A single glutamate on one of the target's helices draws a crowd: five residues of the starting nanobody gather around it, while the binder's CDR3 loop pairs with a neighboring strand. The target is a fungal 3-oxoacyl-[acyl-carrier protein] reductase.

Target sequence: MASLEGKVIAVTGAASGIGRAVARECASRNARLALADVQRKQLEEFAKELESEGTEVTATVVDVSDSDSVDRWIGATIDHYGRLDGAANIAGIEGDEKVFLITTRSL

Starting nanobody: QVKLQQSGGGLVQPGGSLRLSCAASESVPNIDSMGWYRQAPGNQRELVATITSDGSTRYADSVKGRFTISRDNAKNTVYLQMNNLEPGDTAVYYCNLRGENDWIDFISYWGQGTQVTVSS

Modelled complex:
């Protein structure tokens, strides 16, 4: 199983569905997470669950249609963790299920 | 970056006491709570105790009456006093700090872990 230890992965749509499953998979590979969703209560509950399992996690209420809000979230994520290695843009996926490839980048 | 530095673990006989400390390397804005978790080999990490910013405490049933969490805000430090230790308390203990800032609604920090071993 490929490890993501030391990597920071941002996940949109993280409170439910595919985004939640992707975040959980990344956590199982020892990634640090930055979670975003519009559903504040569900997002906070999920972040607490991952925290209780030992995952380093942040969560932010973000509407991905608001580009300024997304920019601020990404900036704050990098400020907090010192890096951002990949992103899974799940929010707003229509039609066939899609999962963006996670790649390592230096920032 | 904020680091949580833990100390105070070790080997102790049943019935003994230990005090764990966890200090933040710098001030963390808007702390919601601080806490201690533990993990024995082969088990999931479990909550031991938390203390909120207003001083309210919460304990796992297995440690109530034996463990006391406290904090020193001036030192950015949280403590766990562990009395009447039992072999079942053997685990790696992790401190945790939860908070937020102007840009992030939920932030979780973890210490490096401290081994506590209770053996006869």
């Amino acid at each position: 199983m490929a490890s993501l230890e030391g990597k920071v992965i941002a996940v949109t749509g993280a409170a439910s569905g595919i985004g939640r499953a992707v975040a959980r998979e990344c956590a199982s590979r020892n990634a640090r997470l930055a979670l975003a969703d519009v559903q504040r209560k569900q997002l906070e509950e999920f972040a607490k669950e991952l925290e209780s399992e030992g995952t380093e996690v942040t969560a932010t209420v973000v509407d991905v249609s608001d580009s300024d809000s997304v920019d601020r979230w990404i900036g704050a994520t990098i400020d907090h963790y010192g890096r951002l290695d990949g992103a899974a843009n799940i929010a707003g996926i229509e039609g066939d299920e899609k999962v963006f490839l996670i790649t390592t980048r230096s920032l | 970056q904020v680091k949580l530095q833990q100390s105070g673990g070790g080997l102790v006989q049943p019935g003994g006491s230990l005090r764990l400390s966890c200090a933040a390397s710098e001030s963390v804005p808007n702390i919601d709570s601080m806490g201690w978790y533990r993990q024995a080999p082969g088990n999931q990490r479990e909550l031991v105790a938390t203390i909120t910013s207003d001083g309210s405490t919460r304990y796992a049933d297995s440690v109530k009456g034996r463990f006391t969490i406290s904090r020193d805000n001036a030192k950015n430090t949280v403590y766990l006093q562990m009395n009447n230790l039992e072999p079942g308390d053997t685990a790696v203990y992790y401190c945790n700090l939860r908070g937020e800032n102007d840009w992030i609604d939920f932030i979780s920090y973890w210490g490096q872990g401290t081994q506590v071993t209770v053996s006869s």

Every structure and every effect on binding here is computed, with no experiment behind it. Numbering runs sequentially along each chain rather than following an antibody scheme.

## Round 1: Asp105Asn

Q: If the binder takes Asp105Asn, does binding suffer?

A: No, predicted binding holds about steady. This CDR3 residue loses its salt bridge to target Arg40 but keeps hydrogen bonds to the backbone of Ala59 and Val61, suggesting the charge is dispensable. The starting design remains the current lead.

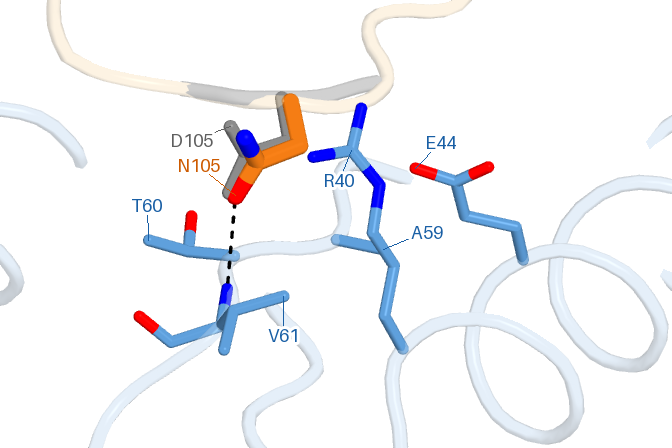
Asp105Asn, old side chain gray and new orange, with target residues including Arg40, Ala59 and Val61 in blue. Only one of the repeated predictions is pictured each time, with dashes for its possible hydrogen bonds; only those that persist from model to model count as bonds in the text.

## Round 2: Trp103Asp

Q: How does binding shift, if at all, with Trp103Asp?

A: It shifts upward in the prediction, and the edit joins the current lead. The CDR3 tryptophan rests against target Arg72 and Ala76; aspartate touches only Ala76. A negative charge may suit the nearby arginine, though no salt bridge appears.

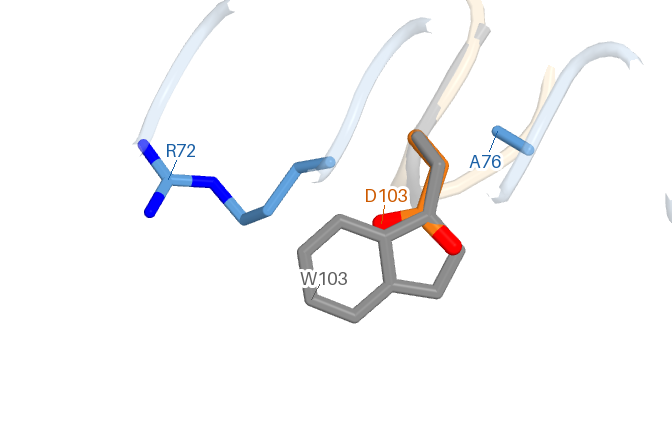
Trp103Asp beside target Arg72 and Ala76.

## Round 3: Ile104Pro

Q: Is Ile104Pro predicted to strengthen or weaken binding?

A: To weaken it greatly. Isoleucine nestles against target Thr58, Ala76 and His80, whereas the proline variant cannot be placed reliably. Proline may both sacrifice that packing and distort CDR3 just before it pairs with the target strand.

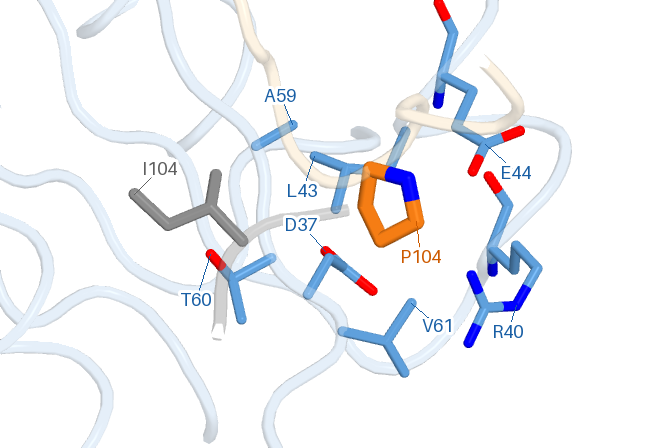
Ile104Pro overlaid on the earlier pose, near target Arg40, Ala59 and Thr60.

## Round 4: Asp105Trp and Ile107Phe

Q: Which binds more strongly, Asp105Trp with Ile107Phe or the current lead?

A: The current lead, by a wide predicted margin. Tryptophan lies against target Arg40 and Glu44, giving up the salt bridge and the Val61 hydrogen bond. Phenylalanine keeps isoleucine's contact with target Thr58 and adds His80. The extra bulk may fit poorly, but neither edit can be blamed alone.

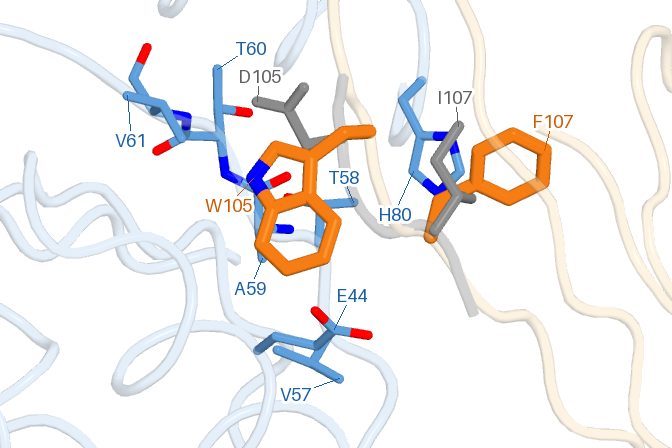
Asp105Trp and Ile107Phe with target Glu44, Thr58 and His80.

## Round 5: Ile107Gln and Ser108Leu

Q: Ile107Gln plus Ser108Leu: keep or toss?

A: Toss; predicted binding falls sharply. In the current lead, Ile107 touches target Thr58, while Ser108 hydrogen-bonds to Glu51 and pairs backbones with Val57. The variant has no dependable pose to inspect, though losing serine's small polar side chain is a plausible cost.

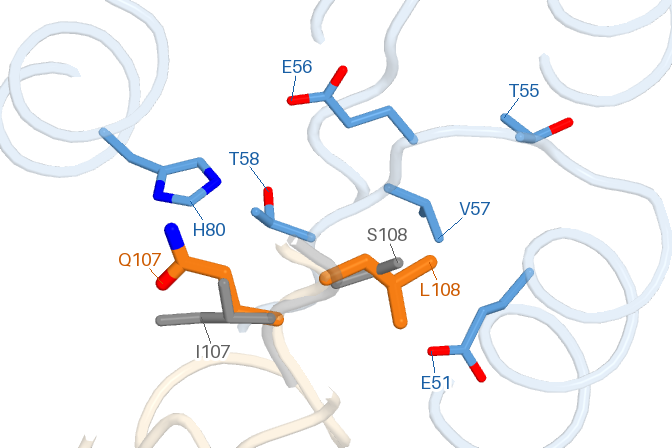
Ile107Gln and Ser108Leu overlaid on the earlier pose, near target Glu51, Val57 and Thr58.

## Round 6: Asp105Ser

Q: Would binding suffer with Asp105Ser?

A: No, it is predicted to stay about level, so the current lead stands. Serine drops the links to target Arg40 and Val61, hydrogen-bonds to Glu44 and preserves the backbone pairing with Ala59. Again, a compact polar residue seems sufficient.

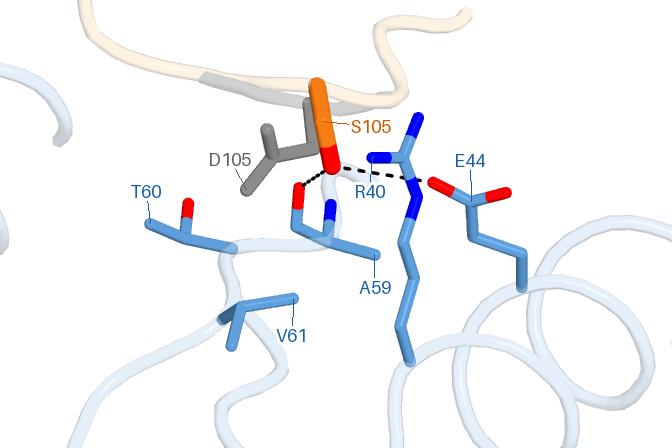
Asp105Ser with target Arg40, Glu44 and Ala59.

## Round 7: Asp103Ile and Phe106Trp

Q: Do Asp103Ile and Phe106Trp shift binding?

A: Steeply downward, by the prediction, and the binder adopts a different pose. Its residue 103 leaves target Ala76 for Glu25, Cys26 and Arg29. Phenylalanine sits among target Ala47, Lys48, Glu51 and Ala59, but tryptophan lands around Leu84 to Ala87. The larger ring may not fit the original niche, although the paired edit clouds that reading.

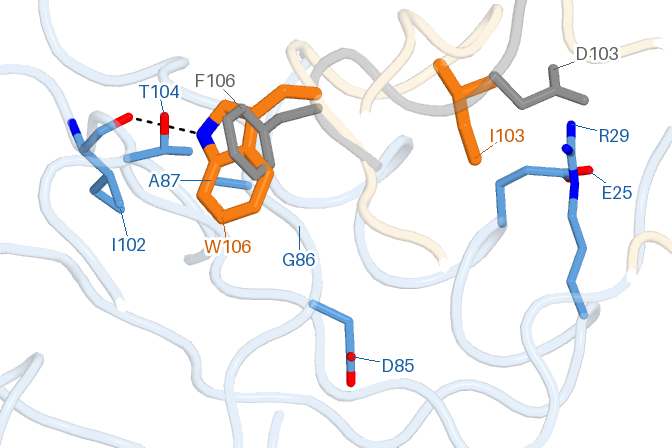
Asp103Ile and Phe106Trp, with the old binder overlaid on the new pose, near target Glu25, Arg29 and Ala87.

## Round 8: Asn96Pro and Ile107Arg

Q: How does Asn96Pro with Ile107Arg rank against the current lead?

A: Far below it in predicted binding, with no trustworthy placement. Proline cannot reproduce asparagine's hydrogen bond to target Glu51 and may disturb the base of CDR3. Arginine puts a long, charged chain where isoleucine meets target Thr58. Either could be responsible.

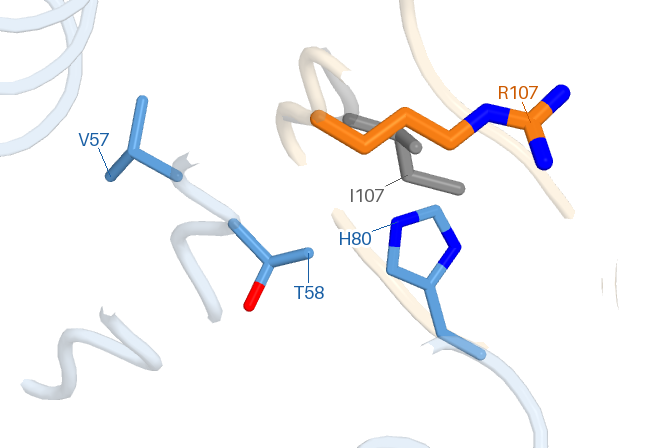
Ile107Arg with target Val57, Thr58 and His80.

## Round 9: Asp105Glu and Ser108Ile

Q: Do Asp105Glu and Ser108Ile strengthen or weaken predicted binding?

A: They weaken it severely. Glutamate retains aspartate's contacts, including the bridge to target Arg40. Isoleucine keeps the pairing with target Val57 but loses serine's hydrogen bond to Glu51, making it the likelier culprit. Binder Ile104 also slips off target His80.

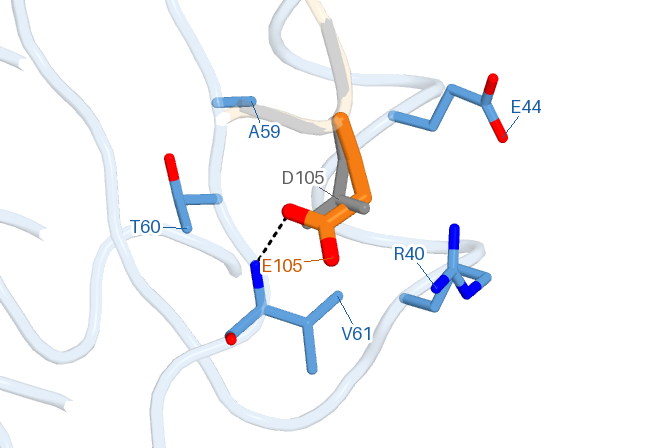
Asp105Glu with target Arg40, Thr60 and Val61.

## Round 10: Arg98Trp

Q: Arg98Trp: keep or toss?

A: Toss; modelled binding is much worse, and no convincing pose emerges. Although this CDR3 arginine sits near the like charge of target Lys48, it forms a salt bridge with Glu51. Trading that for a bulky neutral ring probably explains the drop.

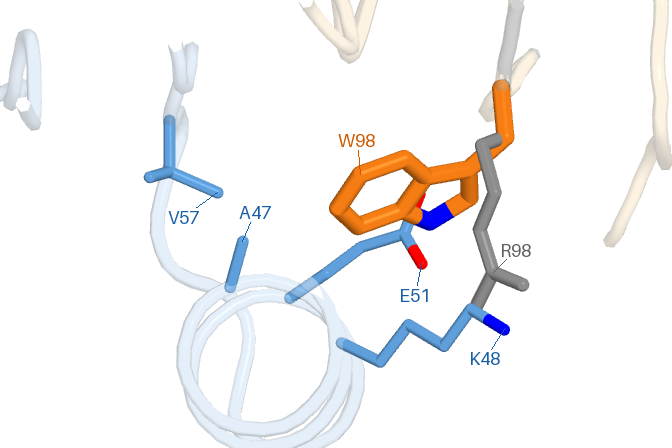
Arg98Trp overlaid on the earlier pose, near target Lys48 and Glu51.

## Round 11: Arg98Phe and Asp105Asn

Q: If Arg98Phe and Asp105Asn come together, does binding suffer?

A: Yes, heavily, in the prediction. Phenylalanine leans on target Ala47, Lys48 and Glu51 without a salt bridge, and binder Asn96 loses its Glu51 hydrogen bond too. Asp105Asn again forfeits target Arg40, but it is neutral alone in round 1, so suspicion falls on Arg98Phe.

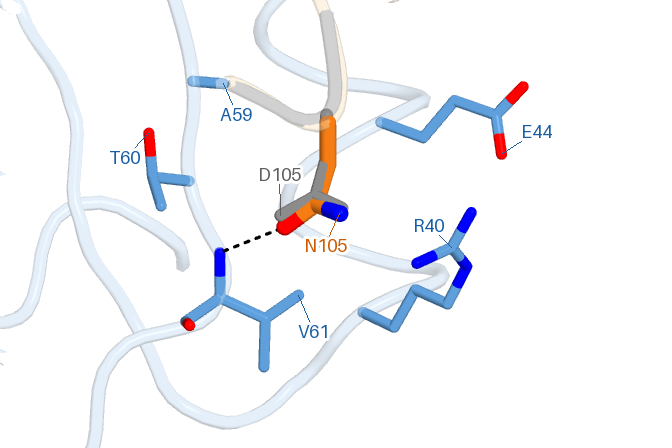
Asp105Asn with target Arg40, Ala59 and Val61.

## Round 12: Ile104Thr

Q: Where does Ile104Thr move binding, if anywhere?

A: Predicted binding moves far downward. Threonine still reaches target Thr58 but loses Ala76 and His80. Spanning this strand and helix appears to take a larger, more hydrophobic side chain.

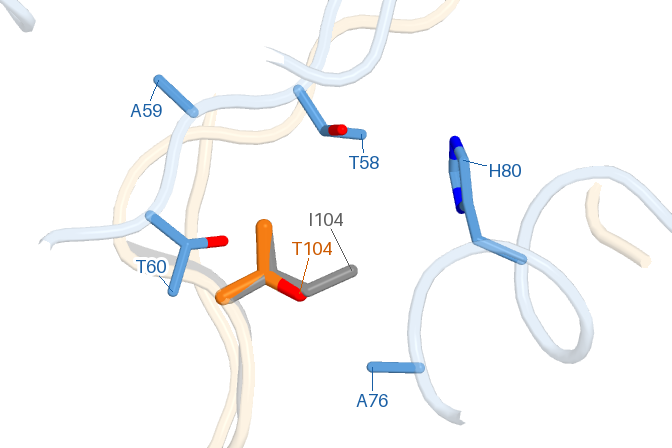
Ile104Thr with target Thr58, Ala76 and His80.

## Round 13: Asp105Leu and Phe106Leu

Q: Are Asp105Leu and Phe106Leu expected to strengthen or weaken binding?

A: To weaken it. Binder Leu105 touches target Arg40 and Glu44 but cannot form a salt bridge, while Leu106 keeps Ala47 and Lys48 and loses Glu51. Binder Ser108 also loses its hydrogen bond to that glutamate. The smaller residue at 106 may underfill its niche, though the edits are not separated.

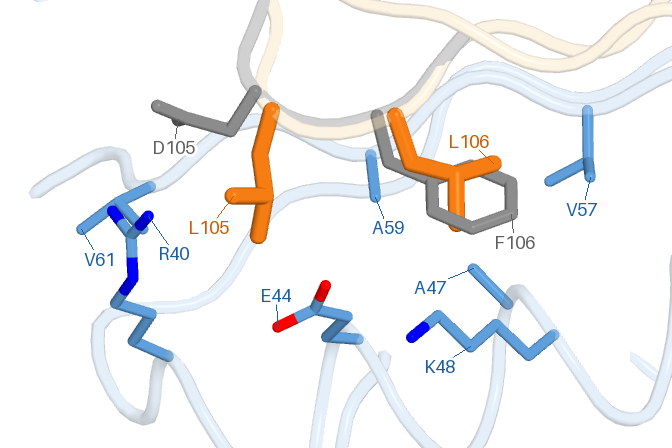
Asp105Leu and Phe106Leu with target Arg40, Glu44, Ala47 and Lys48.

## Round 14: Asn96Lys and Asp105Glu

Q: Which binds more strongly, Asn96Lys with Asp105Glu or the current lead?

A: The prediction favors the current lead. Lysine turns the hydrogen bond with target Glu51 into a salt bridge, but binder Glu105 only touches Arg40, and contacts with target Gly54 and His80 disappear. A new charge pair need not bring a net gain.

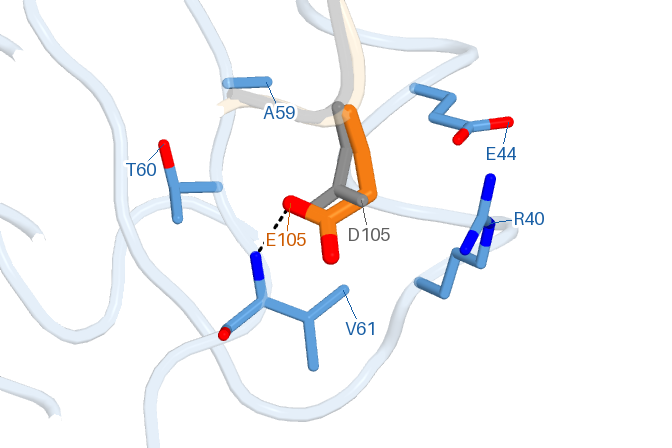
Asp105Glu with target Arg40, Ala59 and Val61.

## Round 15: Glu100Arg and Asp102Pro

Q: Glu100Arg plus Asp102Pro: keep or toss?

A: Keep; predicted binding improves, and both edits enter the current lead. Neither CDR3 position makes lasting contact with the target before or after, so contacts do not explain the gain. A stiffer loop or less negative charge might contribute.

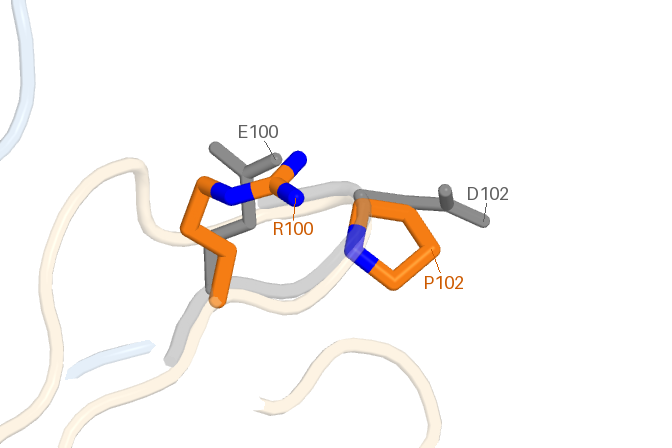
Glu100Arg and Asp102Pro, with no target residue close enough to draw.

## Round 16: Ile104His and Ser108Asp

Q: Would Ile104His with Ser108Asp make binding suffer?

A: Yes, predicted binding plunges, and the pose becomes uncertain. Histidine may pack poorly in isoleucine's place among target Thr58, Ala76 and His80, while aspartate could repel Glu51, serine's hydrogen-bond partner. Neither edit is kept.

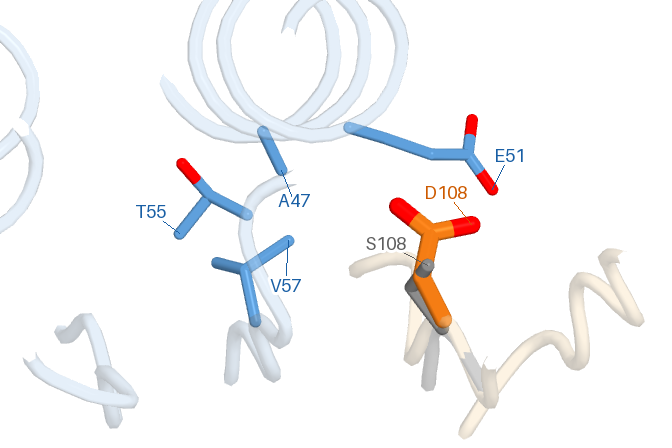
Ser108Asp overlaid on the earlier pose, near target Glu51 and Val57.

## What the target wants

The best design carries Trp103Asp, Glu100Arg and Asp102Pro. Its predicted binding is far better than the starting nanobody's, with moderate confidence in the modelled interface.

Final sequence: QVKLQQSGGGLVQPGGSLRLSCAASESVPNIDSMGWYRQAPGNQRELVATITSDGSTRYADSVKGRFTISRDNAKNTVYLQMNNLEPGDTAVYYCNLRGRNPDIDFISYWGQGTQVTVSS

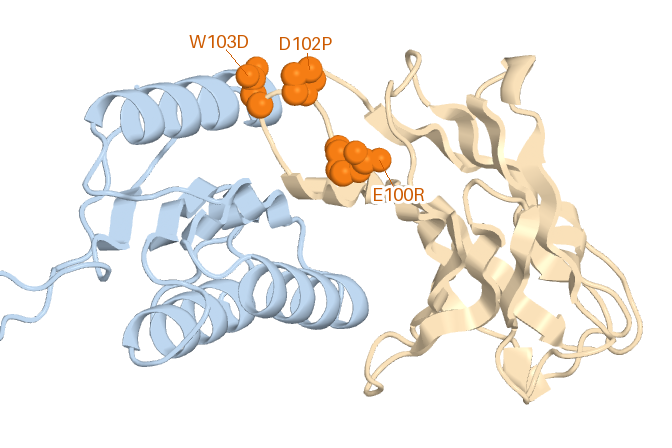
The final complex, target pale blue and binder pale orange, with the changed side chains as orange spheres.

The predictions favor a CDR3 that pairs its backbone with target Val57 and Ala59 and offers Glu51 polar partners: binder Arg98 and, on evidence from paired edits, Asn96 and Ser108. They also favor hydrophobic packing from binder Ile104 and probably a phenylalanine-sized ring at 106.

Elsewhere on the binder, aspartate beats tryptophan at 103, Arg100 and Pro102 help as a pair, and 105 accepts aspartate, asparagine or serine. The predictions argue against aromatics at 98, proline or polar residues at 104 and, less certainly, bulky or acidic side chains at 108.